# Substitutions in a minibinder against a Bacteroidota HTH merR-type domain-containing protein

Target sequence: MRKYQITNKNRTTDSNLLQALHLLFMEVQQLKKTLQDAIPKENAEVEIRDTEFVKDTVGVSDRTLLRYQNLGLIEVYRRDKSGRKYFRLDDIQRLKRYLSP

Starting binder sequence: SNEKKLEKLIKKFEKKAKEMDEKDISAEIIEFIVIMGMILLELAQKINKKIAKKFIKKLKKLAKKVAKYDEELGKVFMRNVNKAEEELNQ

Structure prediction before any mutation:
């Protein structure tokens, strides 16, 4: 009898799907960036907000927000001198729109 | 071209979303699919209105599938797809 990694492959299969979606999402974000770069910006100012604003606006915990960052569903736009994370307001509003009732 | 890139990404997305039918899908994966679908739709609206309208039909079916896993998220997804359709029809 071979003790196959069938049980381990079930967990590996779910992890593989998540990884494949992450890679596909990176391609999608690259296309998004290409379109954004093609549009001249007359205002260079980007509205940003800190982590607490994101949690309150989207209605998520610290753990969920960190998970979204690790998956690439939202990106840290800038850090201040103290290392505080800031996110684009556009990205925050998009997450709220897509996920919140 | 951006149109060809978009169509390729939509096709890849649809194939991966179909894998939901064959598995116990975690909440993280379902959320990922919803967010990616909406971003692709927004890109489609900017690149080619015809592609966006075609994709909307697929996304409505997907939203019904999402609702089987998470009713509230499926309703939110459908609402956003319907809003995008209304904007395209203006």
């Amino acid at each position: 009898m071979r003790k196959y990694q069938i049980t381990n492959k079930n967990r590996t299969t779910d992890s593989n799907l998540l990884q494949a979606l992450h890679l596909l999402f990176m391609e999608v974000q690259q296309l998004k960036k290409t379109l954004q770069d093609a549009i001249p910006k007359e205002n260079a100012e980007v509205e940003i907000r800190d982590t607490e604003f994101v949690k309150d606006t989207v209605g998520v915990s610290d753990r969920t927000l960190l998970r979204y960052q690790n998956l690439g569903l939202i990106e840290v736009y800038r850090r201040d001198k103290s290392g505080r994370k800031y996110f684009r307001l556009d990205d925050i509003q998009r997450l709220k729109r897509y996920l919140s009732p | 071209s951006n149109e060809k890139k978009l169509e390729k990404l939509i096709k890849k997305f649809e194939k991966k979303a179909k894998e939901m039918d064959e598995k116990d899908i975690s909440a993280e994966i379902i959320e990922f699919i919803v967010i990616m679908g909406m971003i692709l739709l927004e890109l489609a609206q900017k690149i080619n209105k015809k592609i966006a309208k075609k994709f909307i039909k697929k996304l409505k079916k997907l939203a019904k599938k999402v609702a089987k896993y998470d009713e509230e998220l499926g309703k939110v997804f459908m609402r956003n797809v319907n809003k995008a359709e209304e904007e395209l029809n203006q």

All structures and changes in binding described here were computed, and none was measured.

## Helix 2 and its flanking helices

In round 1, F13I/E42Y/V76Y was predicted to be strongly deleterious. Binder E42 had formed salt bridges with target R94 and R97 and a hydrogen bond to Y98. Binder V76 had rested on target S100 and P101, while F13 only grazed target L24. The variant could not be placed reliably, so its contacts were unknown, although removing the acid was one plausible cost. The starting design remained the template.

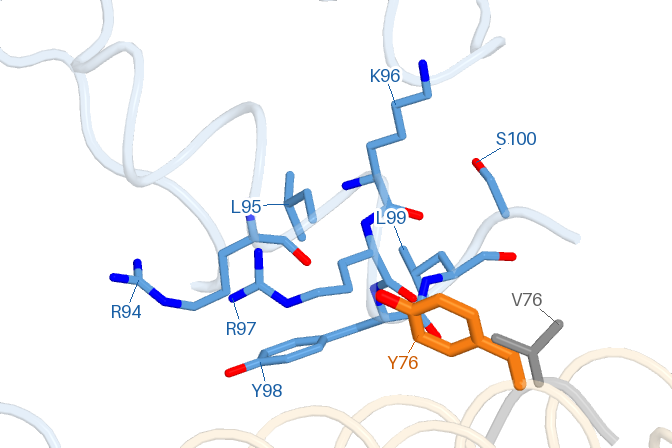
V76Y overlaid on the earlier pose near target R94 to S100, with the old side chain gray, the new one orange and target residues blue. Throughout, dashed lines are the polar contacts of just the one model drawn; the description keeps to bonds found in a majority of the models.

With D24N/M36T in round 2, predicted affinity rose, and the variant became the template. Binder loop residue 24 went from scarcely touching target D14 to making a backbone hydrogen bond with it. On helix 2, the shorter T36 kept methionine's contacts with target L24, F25 and V28 but no longer reached L21. Removing an acid near D14 or fitting a compact residue against this hydrophobic surface could each have helped.

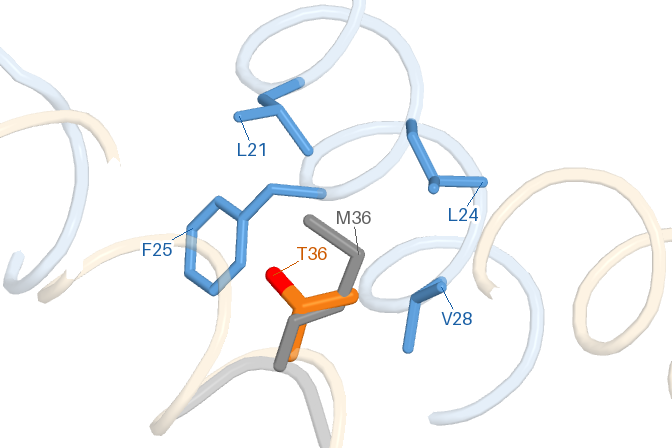
M36T beside target L21, L24, F25 and V28.

Round 3 tested T36Y alone, which was predicted to bind far more weakly and was discarded. The tyrosine touched target F25 and L73 but gave up L24 and V28, and neighbouring binder I33 lost target L21. A site that had accommodated threonine and flexible methionine apparently had no suitable room for a rigid ring.

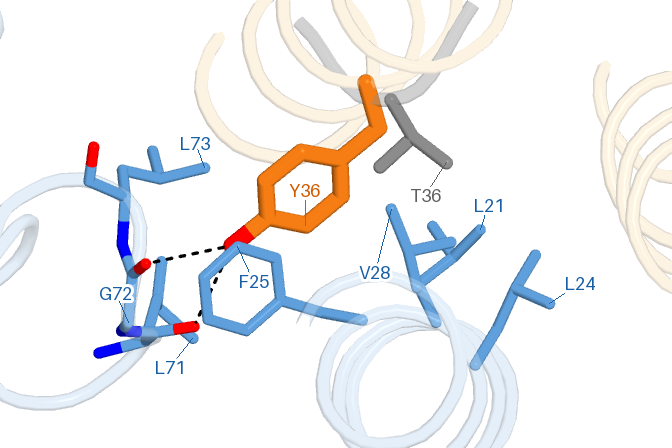
T36Y among target L24, F25, V28 and L73.

## Helix 1 and the polar rim

K5L/L9W, in round 4, was predicted to be very harmful and was not kept. Binder residue 5 still lay against target L31, but W9 exchanged leucine's contacts with target V28 and L31 for L24, retaining E27. Binder K12 also lost its packing on target L24 and its salt bridge to E27, suggesting that the large indole had intruded on its space.

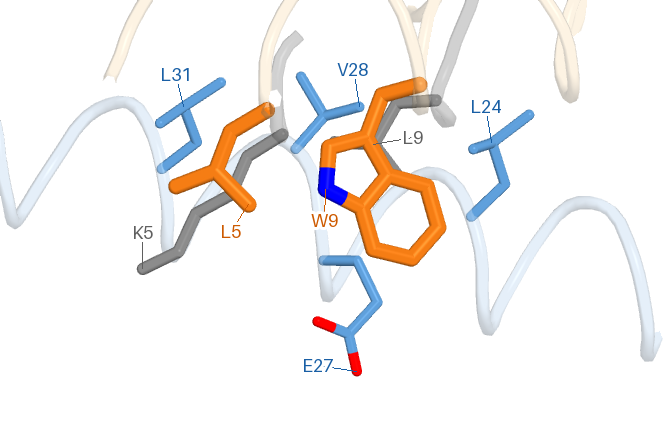
L9W and K5L along target L24, E27, V28 and L31.

The round 5 combination, L9F/E28N/E31L, was predicted to be neutral, leaving the template unchanged. Unlike tryptophan, binder F9 added target L24 while preserving the original contacts. On helix 2, N28 kept its packing on target L18 and L71 and added a hydrogen bond to R67. Binder L31 gave up glutamate's salt bridge to R67 and lay against target Y68, L73 and L99. These gains and losses may have cancelled.

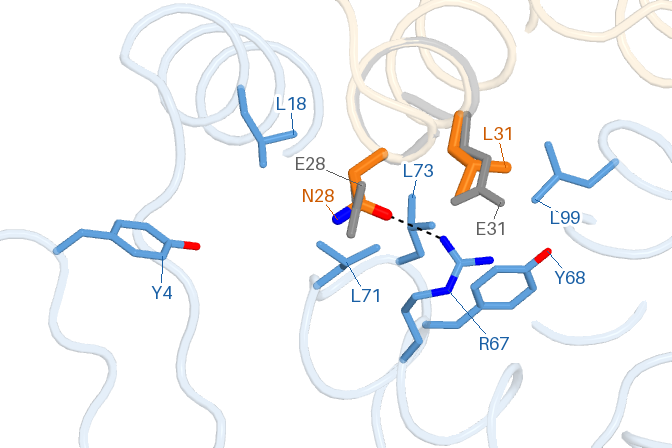
E31L and E28N near target L18, R67, Y68, L71, L73 and L99.

Predicted affinity fell with K5E/M38F in round 6, and the pair was dropped. Binder E5 still touched target L31 but brought a negative charge close to target E27. On helix 2, residue 38 moved from target Y98 to R97, and binder V76 and N80 lost their packing on Y98 as well. Both repulsion and the disturbance around Y98 were plausible causes.

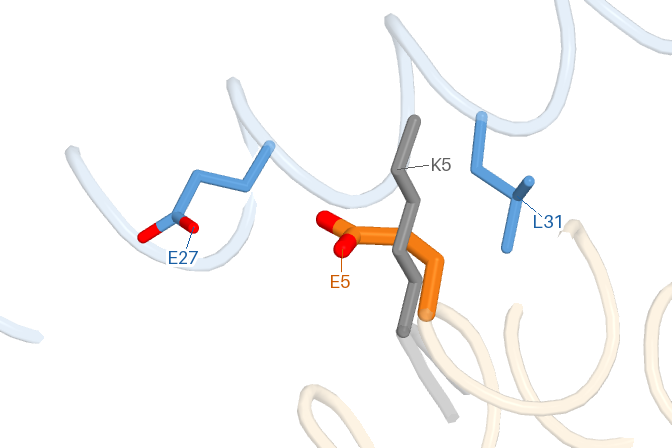
K5E next to target E27 and L31.

## Helices 2 and 4 against the target's C-terminal end

The I39Q/V76W variant of round 7 was predicted to bind worse and was set aside. Binder I39 had packed against target V28 and R94, and V76 against Y98, S100 and P101. In a shifted pose, Q39 and W76 instead hydrogen-bonded to the backbone of target G72 and Y98, respectively. These bonds apparently did not make up for the lost nonpolar packing.

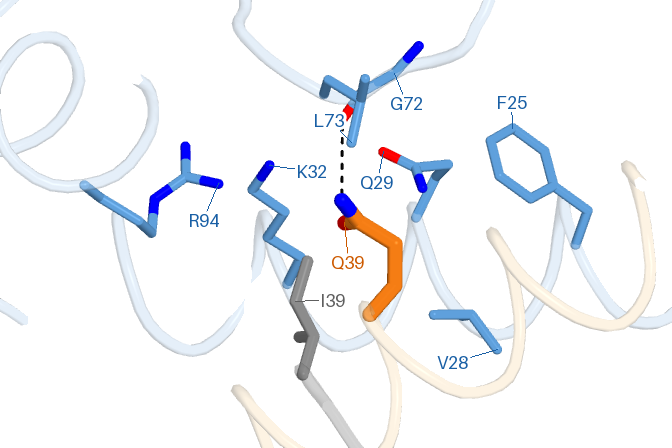
I39Q among target V28, G72 and R94.

Round 8 introduced E28Q/V76L/N80Y, which was predicted to be deleterious and was not adopted. Binder Q28 left target L71 and only brushed L18, while L76 touched target L99 in place of valine's broader footprint. Binder Y80 stayed against target Y98 but lost asparagine's hydrogen bond to the R97 backbone. Each site gave something up, so no single cause could be assigned.

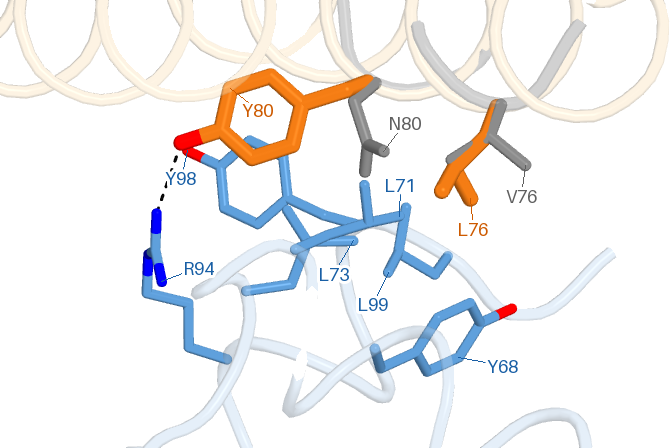
V76L and N80Y near target Y98 and L99, with the old binder overlaid on the new pose.

In round 9, F32L/A84F was predicted to bind more tightly and was carried forward. On helix 2, the smaller L32 retained target L21, H22 and F25 but released L18, L71 and L73. On helix 4, F84 came within glancing reach of target R97 and Y98, where alanine had made no stable contact. The contacts did not readily explain the gain.

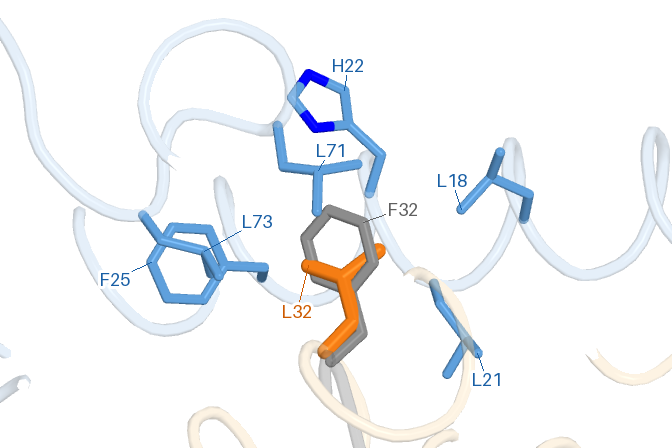
F32L among target L18, L21, H22, F25, L71 and L73.

E72K/L73K was predicted to be harmless in round 10, though without benefit, and the template stood. Binder E72 and L73 had touched target P101 and L99, respectively, whereas neither lysine made a lasting contact. This end of helix 4 therefore seemed to contribute little.

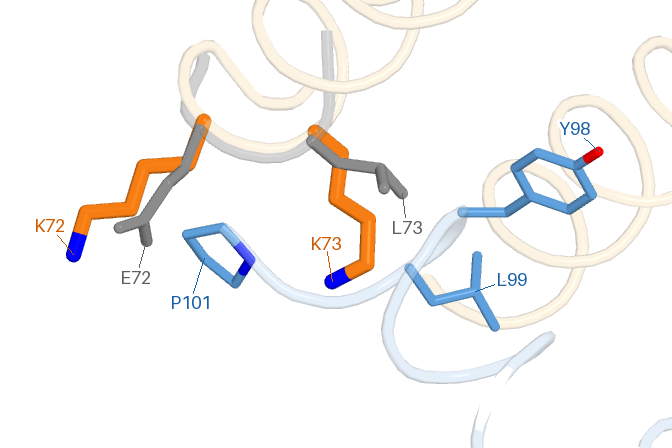
L73K and E72K near target Y98, L99 and P101.

For N2S/V76F, in round 11, binding was predicted to be weaker, and neither substitution was retained. On helix 1, S2 largely withdrew from target L31 and L35, which asparagine had covered. Binder F76 lay on target Y98 and L99 instead of S100 and P101. The pose shifted, and binder E28 lost its packing on target R67 and L71, perhaps because the ring needed more room than valine.

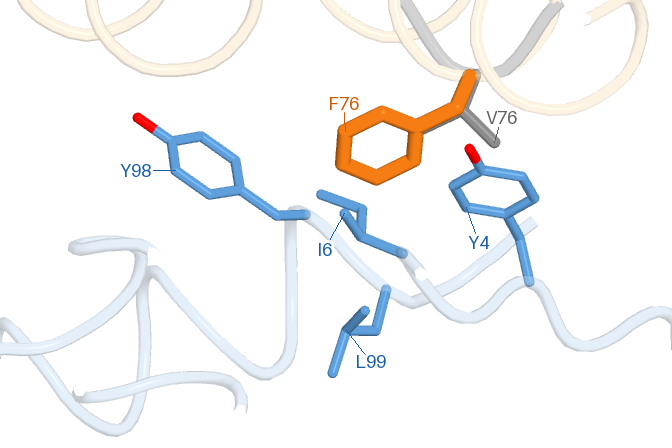
V76F beside target Y98 and L99, with the old binder overlaid on the new pose.

## The hydrophobic centre and the loop before helix 2

The single substitution I35F was predicted to be beneficial in round 12 and entered the template. Binder I35 had contacted target F25, L73 and R94; phenylalanine kept these and extended to L95, Y98 and L99. Binder E42 also gained a salt bridge to target R94. The ring appeared to fill a hydrophobic pocket that isoleucine had only partly occupied.

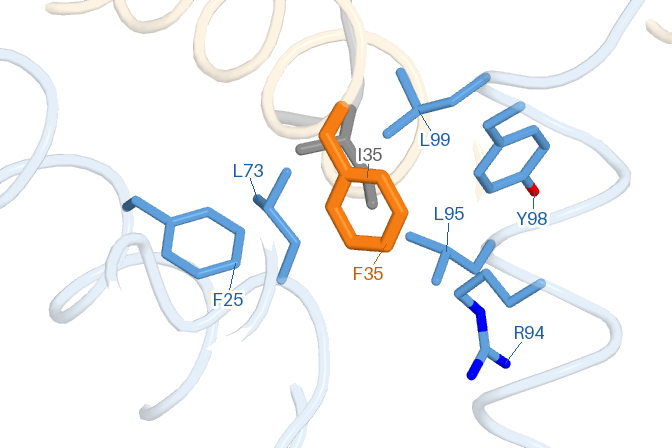
I35F among target F25, L73, R94, L95, Y98 and L99.

Predicted affinity fell sharply in round 13 with E22M/I33V, which was rejected. Binder loop residue 22 made closer contact with target T13, and V33 still touched target L21 as isoleucine had. Elsewhere, binder E28, T36 and E42 lost packing on target L18, F25 and Y98, respectively. Helix 2 may have seated less well, but the contacts at the substituted sites did not account for so large an effect.

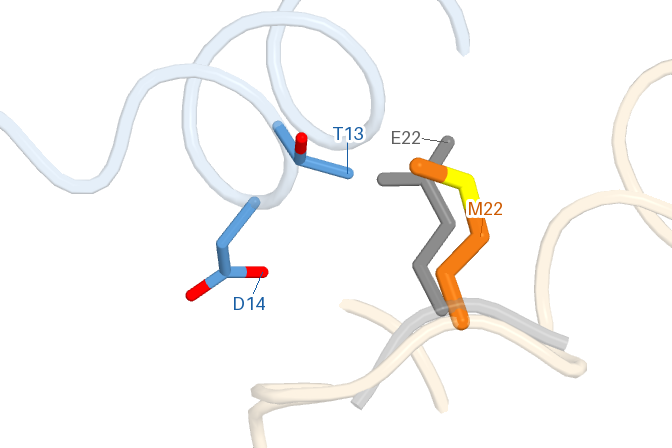
E22M near target T13 and D14.

Round 14 combined K23V/N24D/I29M, was predicted to bind much worse, and left the template as it was. Binder V23 gained a contact with target L17, D24 remained only loosely near D14, and M29 added target D14 to isoleucine's L17, L18 and L21. However, binder F35 lost target F25, and E28 lost R67. New contacts at the edge may have come at the expense of the central fit.

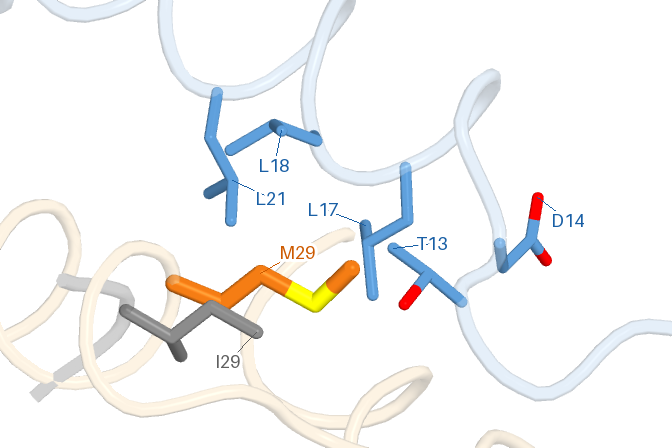
I29M against target D14, L17, L18 and L21.

## The interface margins and the surface around target Y98

K16R/E28D/K83A was predicted to be helpful in round 15 and became the template. On helix 1, R16 added target L21 to lysine's contacts with L17 and A20. Binder D28 stayed against target L18 and L71 and formed a salt bridge with R67, against which glutamate had only packed. Binder A83 just reached target R97, and N80 gained a further hydrogen bond to that arginine. Better polar pairing was a plausible explanation, though no substitution was tested alone.

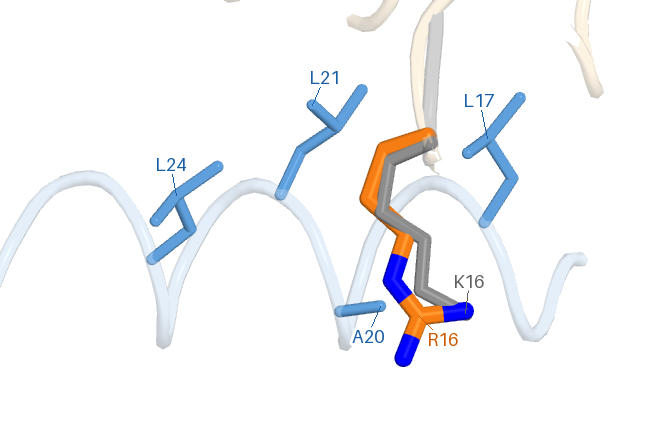
K16R beside target L17, A20, L21 and L24.

In round 16, predicted affinity was essentially unchanged by N2M/N24D, which was not taken up. Binder M2 traded target L31 for T34 while keeping L35. Binder D24 grazed target D14, where asparagine no longer had a steady contact. Both positions seemed tolerant in this template, which also argued against blaming N24D alone for round 14.

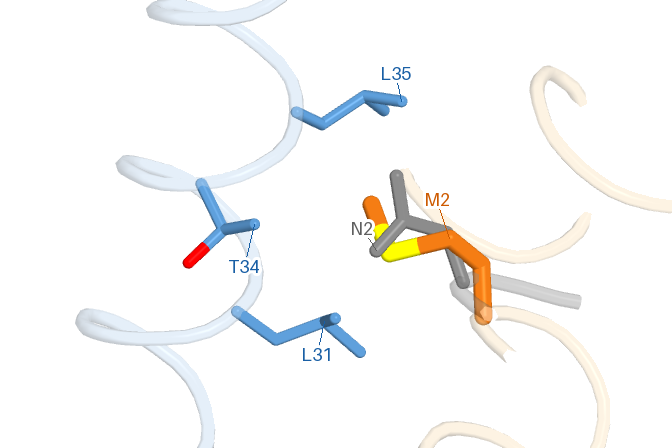
N2M near target L31, T34 and L35.

On its own, N80Y was predicted to be strongly deleterious in round 17 and was discarded. Binder N80 had hydrogen-bonded to target R97, including its backbone, and packed on R97 and Y98. Tyrosine kept only the Y98 contact, and the distant salt bridge from binder D28 to target R67 was also lost. Together with round 8, this suggested that a small amide suited the site better than a ring.

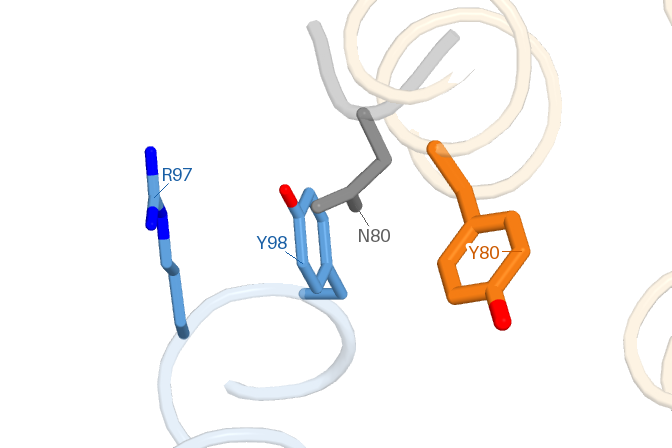
N80Y beside target R97 and Y98.

The M38Y/L40F variant of round 18 was predicted to bind far more weakly and was not kept. Binder Y38 added a backbone hydrogen bond to methionine's contact with target Y98, and F40 reached target L24 as well as V28. Yet binder L9 lost target V28 and L31, and N2 lost L31, suggesting that the added bulk had displaced helix 1.

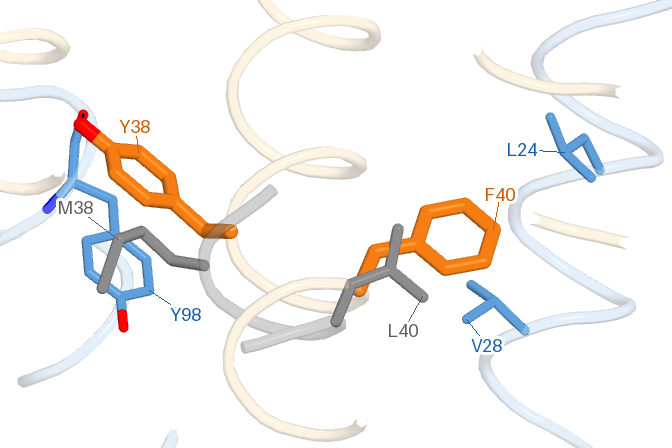
L40F and M38Y near target L24, V28 and Y98.

## The resulting interface

The best design was the round 15 template, carrying K16R/D24N/E28D/F32L/M36T/I35F/K83A/A84F. It had a confidently modelled interface and was predicted to bind far more tightly than the starting design.

Final binder sequence: SNEKKLEKLIKKFEKRAKEMDEKNISADIIELIVFTGMILLELAQKINKKIAKKFIKKLKKLAKKVAKYDEELGKVFMRNVNAFEEELNQ

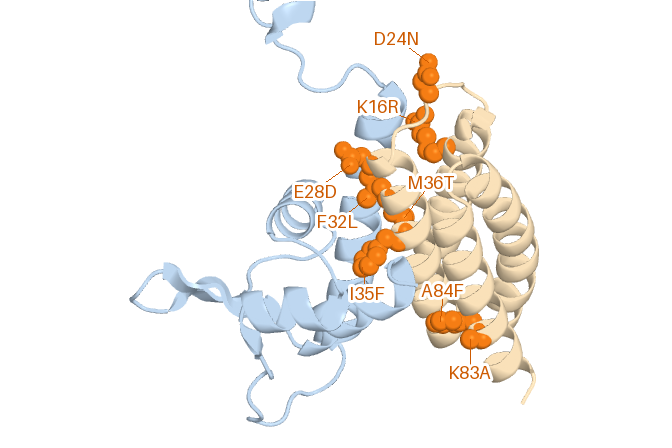
The final complex, with the target pale blue, the binder pale orange and side chains that differ from the start shown as orange spheres.

The predictions favored a closely fitted, largely hydrophobic helix 2. Its best-supported feature was an aromatic ring at binder position 35, among target F25, L73, L95, Y98 and L99. Around it, they favored compact or aliphatic side chains: binder I29, L32, I33, T36, I39 and L40 along target L17 to V28, and M38 against Y98. On helix 1, leucine at position 9 covered target V28 and L31, with phenylalanine tolerated in one combination.

At the rim, the favored design paired binder D28 and E31 with target R67, E42 with R94 and Y98, and K12 with E27, while R16 lay across target L17, A20 and L21. On helix 4, the predictions favored a small hydrogen-bonding amide at position 80 facing target R97, and valine at 76. Binder positions 72 and 73 appeared more permissive.

The clearest substitutions to avoid were tyrosines at binder positions 36 and 80. Larger residues at 76, rings at 38 or 40, tryptophan at 9, glutamine at 39 and an acid at 5 also accompanied weaker predicted binding, though only in combinations. Overall, added bulk was favored where a pocket appeared to have room for it, and disfavored where neighbouring contacts gave way.